The target is a DUF1484 family protein from Oxalobacteraceae.

Target sequence: MLQANDIQHRFHLLEQAIGQASQACSAERSVPGELRDSIRRLDLHSDTAKEVLLSQDQPRIHKLMHDMERLSERARQVCINVPHLSAHMRGAVSYMHGQLMELKRDLRINN

Starting minibinder: GSSYVYHEFDPSVFSMKPSTPEEFIEAVRRLLEDFRAFYEVLRENLESGDIDEEDFEYILREHIDFYGRKLRRIIRNYLDALRRRLQ

Backbone model:
Amino acid sequence: MLQANDIQHRFHLLEQAIGQASQACSAERSVPGELRDSIRRLDLHSDTAKEVLLSQDQPRIHKLMHDMERLSERARQVCINVPHLSAHMRGAVSYMHGQLMELKRDLRINN
Amino acid sequence: GSSYVYHEFDPSVFSMKPSTPEEFIEAVRRLLEDFRAFYEVLRENLESGDIDEEDFEYILREHIDFYGRKLRRIIRNYLDALRRRLQ
């Protein structure tokens, strides 16, 4: 089990990844709306996510991580299905998804 | 060939919720410095020809909205901290 400082560090990395993905979306005109929406909603979740993750409220934590995982998986699927997206956009989404899965693993949330 | 340079948003301004005027001013200062760094990168991409003026305006407009949302988050966090002290 990670300590509170380790959770904060892991979340900092995820928040940075979400921000980079959001900026990548803003740098390209042709990004599908589903991808933009997924990343926008992930960004909105990040506003409250740190407090939820530190709350020890396991049902809230599980719901948050589930919701964020569904959004991140949706973003990842758009990248697979839309072959003309830039390598930068694809990399940003892949990195974001990876950081979320690392956080999920470190919180020991199993499906 | 040329390559577009991307700015990396720095979320450290959200590491702690500001609870004093000094912390609030510092959080806003950090956000504005991050915006300035983004603007410098965007201007460099325009000057190098990696984007044209229409792309520059579009990307800038989208990022003004992005940084506006982040500023509103800082304000909300500060006001929430003040309310907690008044209870």

Every structure and binding outcome here is a computed prediction rather than a measurement.

## Trial 1: R73L

Under R73L, in the binder's second helix, predicted binding is impaired. Leucine removes a positive charge, but neither version settles reliably on the target, so contacts cannot explain the loss. The starting design remains the running best.

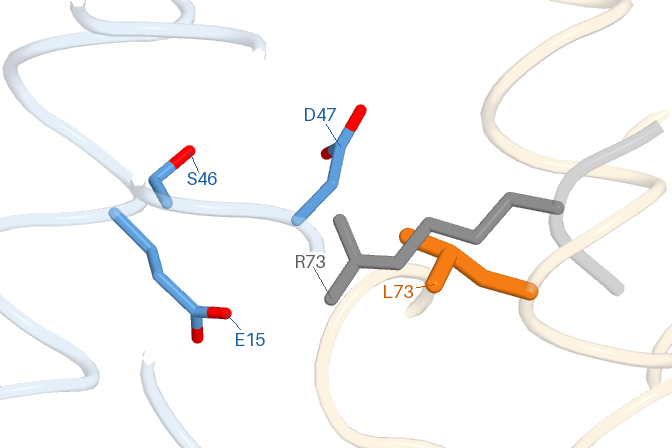
R73L with target Glu15, Ser46 and Asp47, showing the old side chain in gray, the new one in orange and target residues in blue. Only one of the repeated predictions is pictured each time, with dashes for its possible hydrogen bonds; the text follows the consensus of the predictions, so the two can differ.

## Trial 2: D55E

The D55E variant, also in the second helix, shows a predicted loss of affinity. The substitution keeps the charge and adds a methylene. With the binder's placement still uncertain, the cause is unclear, and Asp55 stays.

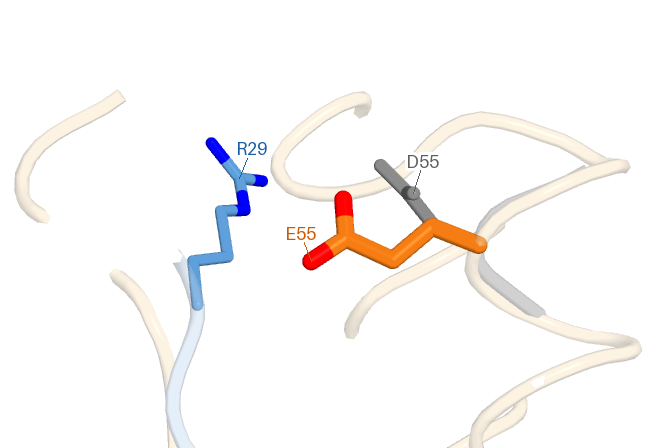
D55E near target Arg29, with the old binder overlaid on the new pose.

## Trial 3: F9L and R69Y

Together, F9L in the binder's N-terminal loop and R69Y in its second helix are predicted to destabilize the complex. There is no dependable binding geometry to interpret, and neither substitution can be blamed alone. Both are dropped.

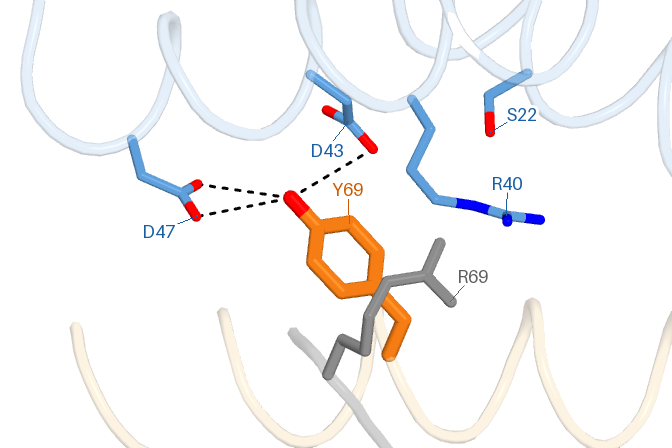
R69Y with target Ser22, Arg40, Asp43 and Asp47.

## Trial 4: H7F

With H7F in the loop, the binder is expected to bind better. The His7 design has no reliable placement, whereas the new one can be positioned on the target, with Phe7 just grazing target Gln23. The more hydrophobic ring may help the loop settle, though so light a contact hardly explains the gain. This becomes the running best.

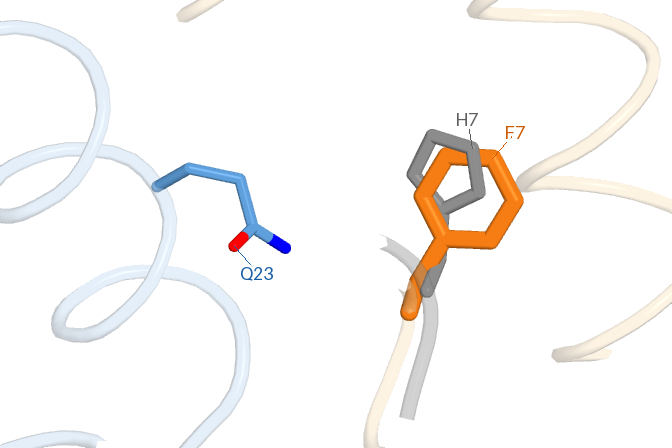
H7F near target Gln23, with the old binder overlaid on the new pose.

## Trial 5: F9P

The model estimates that F9P greatly boosts binding. Pro9 rests against target Gln23 just as Phe9 does, but the loop before it rearranges. Binder Ser3 and Val5 lose their backbone hydrogen bonds with target Arg29 and Ala27, and binder Tyr4 leaves target Glu28 to hydrogen-bond with the Ala27 backbone. Binder Tyr6 now lies against Glu28, while binder Glu8 hydrogen-bonds to target His88.

Proline restricts the backbone, so the gain plausibly comes from a loop shape that better fits this surface. F9P joins H7F in the running best.

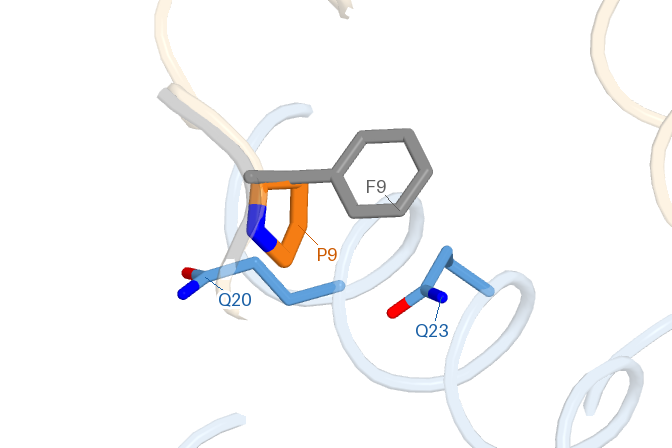
F9P with target Gln20 and Gln23.

## Trial 6: Y6N and F14H

Y6N and F14H, both in the binder's loop, sharply weaken predicted binding. Tyr6 lies against target Glu28 and His88, whereas the smaller Asn6 only brushes His88. His14 keeps the contacts of Phe14 with target Gly19 and Gln20 and adds Gln16.

Binder Tyr4 and Val5 find new contacts, but binder Glu8 loses its hydrogen bond to His88 and binder Pro11 leaves Gln20. Replacing large aromatic rings with smaller, more polar groups probably loosens the loop's fit, although the two effects cannot be separated. Neither is kept.

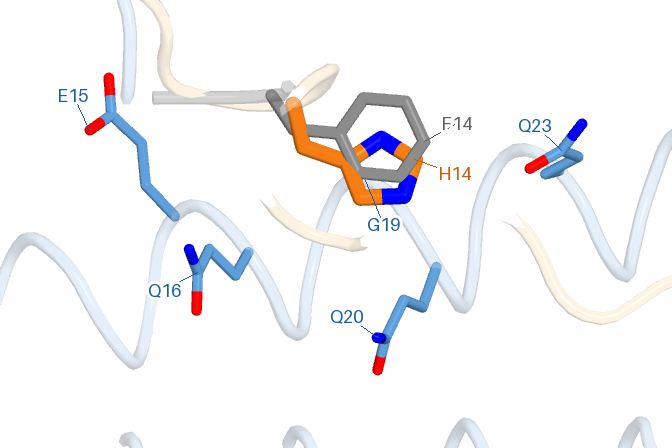
F14H with target Glu15, Gln16, Gly19, Gln20 and Gln23.

## Trial 7: E62D

Under E62D, modelled binding is severely impaired. Glu62, in the binder's second helix, leans on target Ser26 and forms a salt bridge with target Arg36. Asp62 retains the bridge but loses the Ser26 contact, and new packing by binder Tyr6 and Phe7 does not compensate. Charge alone seems insufficient here, with glutamate's extra length letting it serve both partners. Glu62 stays.

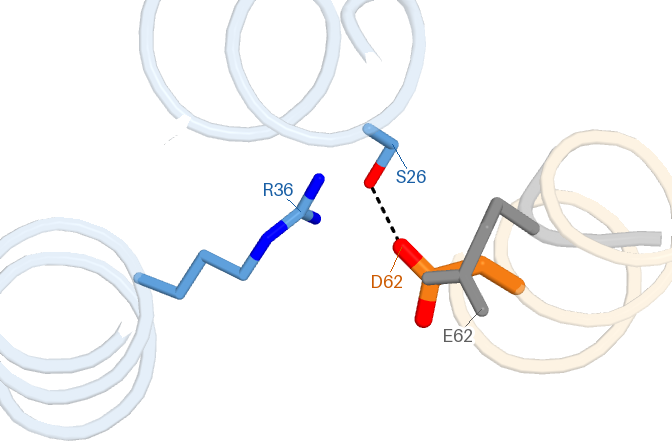
E62D with target Ser26 and Arg36.

## Trial 8: Y58F and H63S

The variant carrying Y58F and H63S, both in the second helix, shows a predicted affinity gain. Phe58 keeps the tyrosine's contact with target Arg29 and also meets Arg36. His63 hydrogen-bonds to target Gln23 and presses against Gln23, Ser26 and Ala27, while the much smaller Ser63 simply hydrogen-bonds to the Ser26 backbone.

Binder Phe7 and Phe14 now pack against Gln23 and binder Tyr6 reaches target Ser86, though binder Arg73 loses a hydrogen bond to the backbone of target Asp43. Serine may make room for the loop around Gln23, but this trial alone cannot assign credit. Both substitutions enter the running best.

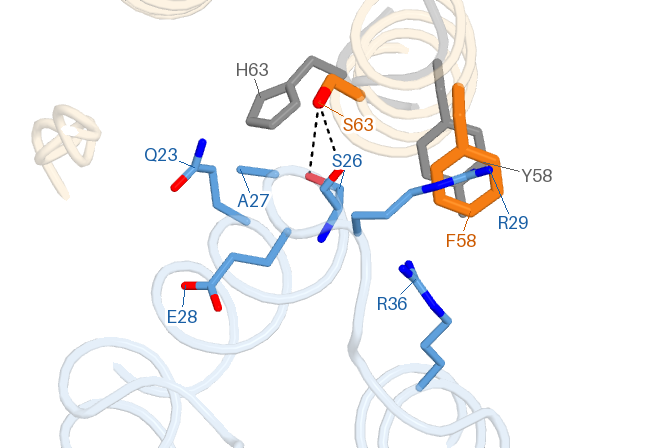
H63S and Y58F with target Gln23, Ser26, Ala27, Glu28, Arg29 and Arg36.

## Trial 9: Y4R

Y4R leaves the predicted stability of the complex essentially unchanged. In the running best, loop residue Tyr4 only skims target Ala27, whereas Arg4 hydrogen-bonds to its backbone. Among other shifts, binder Ser63 loses its hydrogen bond and binder Arg73 loses its salt bridge to target Glu15. Gains and losses may cancel, and the substitution is not carried forward.

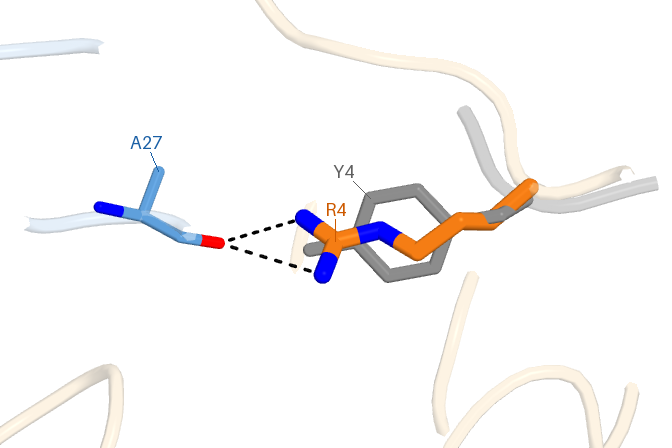
Y4R with target Ala27.

## Trial 10: K70V

With K70V in the second helix, the binder is expected to bind about as well as before. Lys70 forms a salt bridge with target Asp43, while the short, neutral valine makes no lasting target contact. Binder Arg73 also lets go of target Glu15 and Ser46, and binder Phe66 gains contact with target Gly19. Either these polar links contribute little or the new packing offsets them. The running best keeps Lys70.

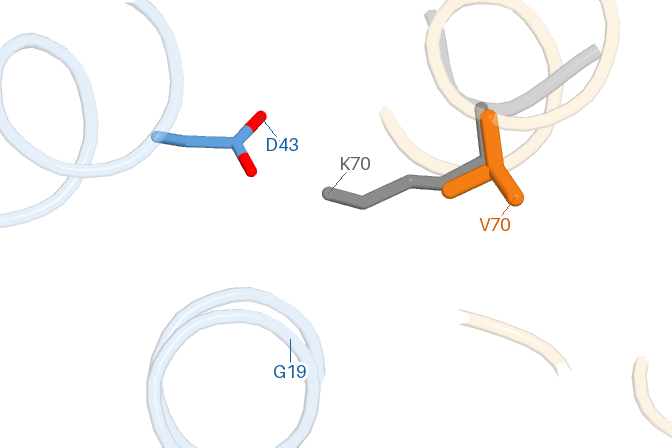
K70V with target Gly19 and Asp43.

## Trial 11: E8K

The model estimates that E8K makes no appreciable difference to binding. The hydrogen bond from loop residue Glu8 to target His88 disappears, and Lys8 finds no stable partner. Tolerance of a charge reversal suggests that this bond matters little. The running best is unchanged.

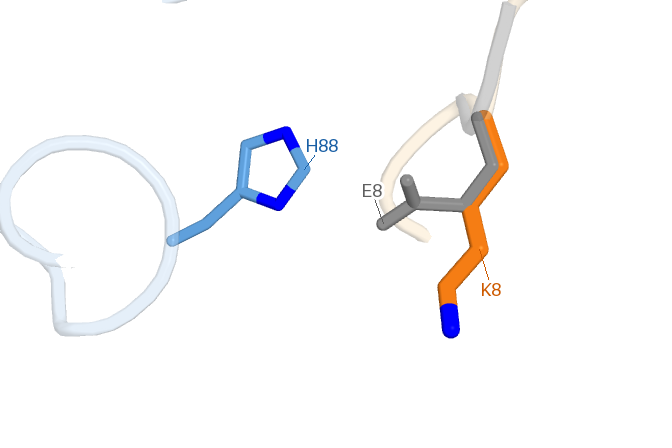
E8K with target His88.

## Trial 12: Y4R and S12T

Y4R and S12T in the binder's loop leave predicted binding much as it is. Arg4 again hydrogen-bonds to the backbone of target Ala27, and Thr12, like serine, scarcely reaches target Gln16. Binder Lys17 and Glu54 gain contacts with target His12 and Arg29, respectively, while binder Phe7, Ser63 and Arg73 give some up. This looks like an even exchange, and the pair is not adopted.

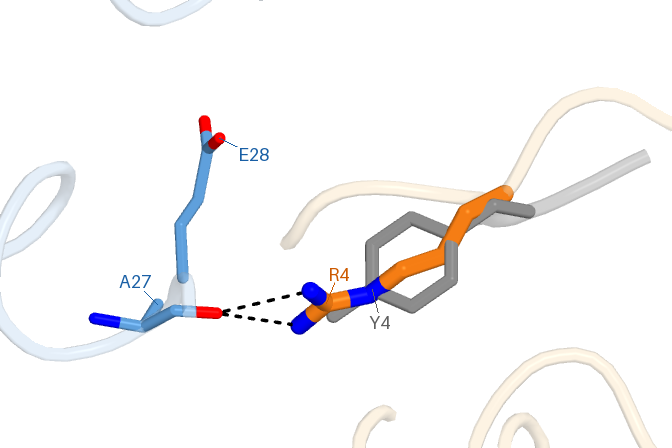
Y4R with target Ala27 and Glu28.

## Trial 13: D65E

Under D65E, in the second helix, predicted binding is preserved. Both acids make only glancing contact with target Arg40, so the added length yields no salt bridge. The position appears peripheral, and Asp65 stays.

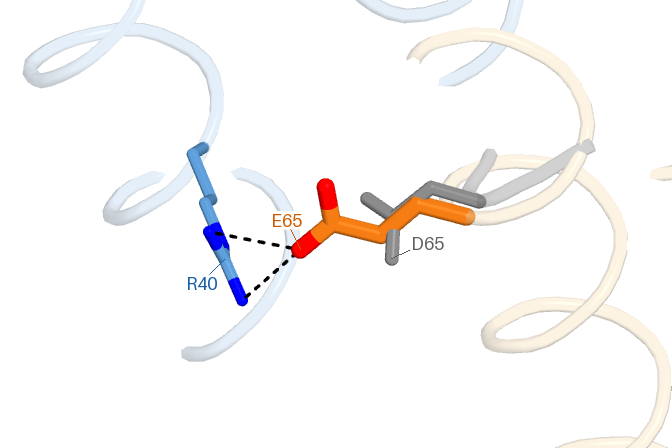
D65E with target Arg40.

## Trial 14: F58Y

The F58Y variant has about the same predicted affinity as the running best. The restored tyrosine keeps the ring's contact with target Arg29 but loses that with Arg36. Because this reversal leaves binder Ser63 in place, it points to H63S as the main source of the gain in trial 8. Phe58 is retained, though either ring seems to serve.

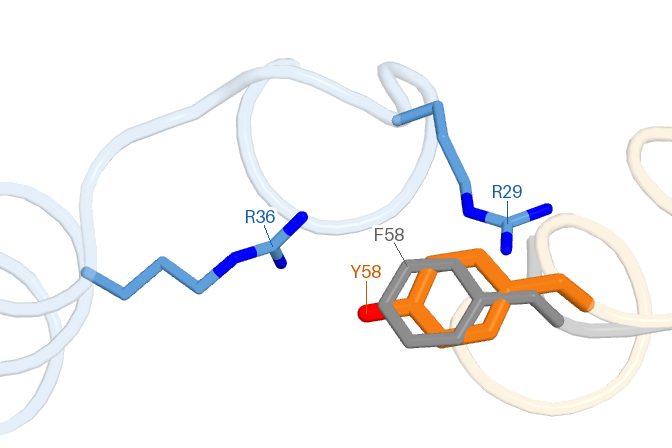
F58Y with target Arg29 and Arg36.

## Trial 15: I59T

I59T, in the second helix, leaves the modelled complex about as stable as before. Threonine sits against target Ala27 as isoleucine does, perhaps because both are beta-branched. Binder Phe7 gains a backbone hydrogen bond to target His88, while binder Phe58 slips off target Arg36. The running best keeps Ile59.

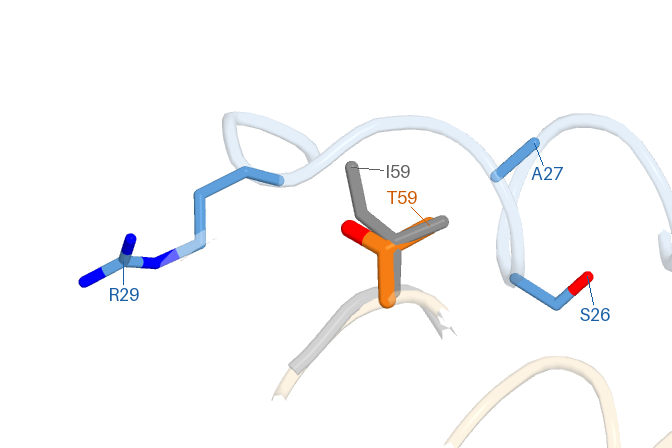
I59T with target Ser26, Ala27 and Arg29.

## Trial 16: E8N

With E8N, the binder is predicted to end up binding about equally well. Asn8 lacks the hydrogen bond of Glu8 to target His88. Loop contacts shift toward the N-terminus: binder Ser3 pairs with the backbone of target Arg29, binder Tyr4 replaces Tyr6 against target Glu28 and Ser86, and binder Phe7 leaves target Gln23. The loop seems to have alternative arrangements of similar value. Glu8 stays.

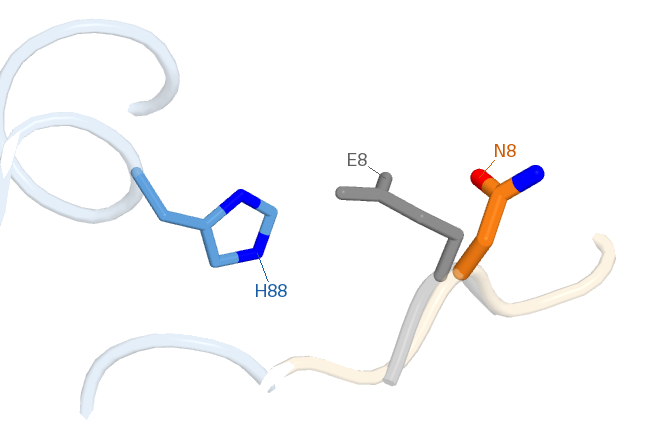
E8N with target His88.

## Trial 17: S3T and Y4R

The model estimates that S3T and Y4R together do not appreciably change binding. Neither serine nor threonine at loop position 3 holds a target contact. Arg4 once more bonds to the backbone of target Ala27, while binder Phe7 leaves target Gln23, binder Ser63 loses its hydrogen bond and binder Arg73 switches backbone partners. Since the Ser63 bond is repeatedly lost without net cost, serine's value may lie in its small size. Neither substitution is kept.

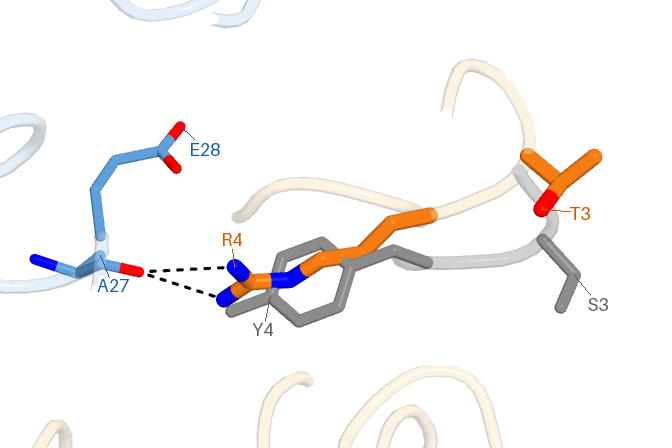
Y4R and S3T with target Ala27 and Glu28.

## The overall best design

The design from trial 8, carrying H7F, F9P, Y58F and H63S, is the overall best. It is predicted to bind far better than the start, with a confidently modelled interface.

Final sequence: GSSYVYFEPDPSVFSMKPSTPEEFIEAVRRLLEDFRAFYEVLRENLESGDIDEEDFEFILRESIDFYGRKLRRIIRNYLDALRRRLQ

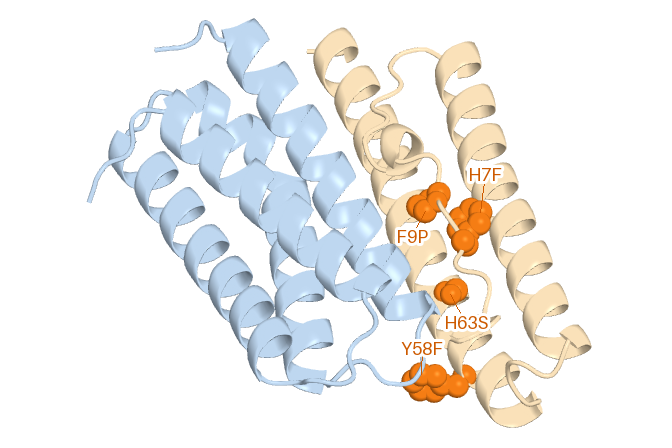
The whole final complex, with the target in pale blue, the binder in pale orange and side chains that differ from the start as orange spheres.

## What this target wants

The predictions favor a binder whose loop and second helix close around target Gln23. In the loop, that means phenylalanine at position 7 and especially proline at 9. Binder Tyr6, against target Glu28, Ser86 and His88, and binder Phe14, against target Gly19, Gln20 and Gln23, are worth preserving, since making both smaller and more polar carries a large predicted cost.

In the second helix, the predictions favor a small residue such as serine at 63, and glutamate at 62 to span target Ser26 and Arg36. Aspartate at 62 should be avoided. In the final model, binder Asp55 pairs with target Arg29, and binder Arg73 engages the target's acidic Glu15, Asp43 and Asp47. Both are best left alone, although D55E and R73L are tested only in the poorly placed starting design.

The substitutions tried at binder positions 3, 4, 8, 12, 58, 59, 65 and 70 are tolerated without a clear predicted benefit of their own. Overall, the predictions appear to reward loop shape and side-chain fit more than an extra polar contact at the edge of the interface.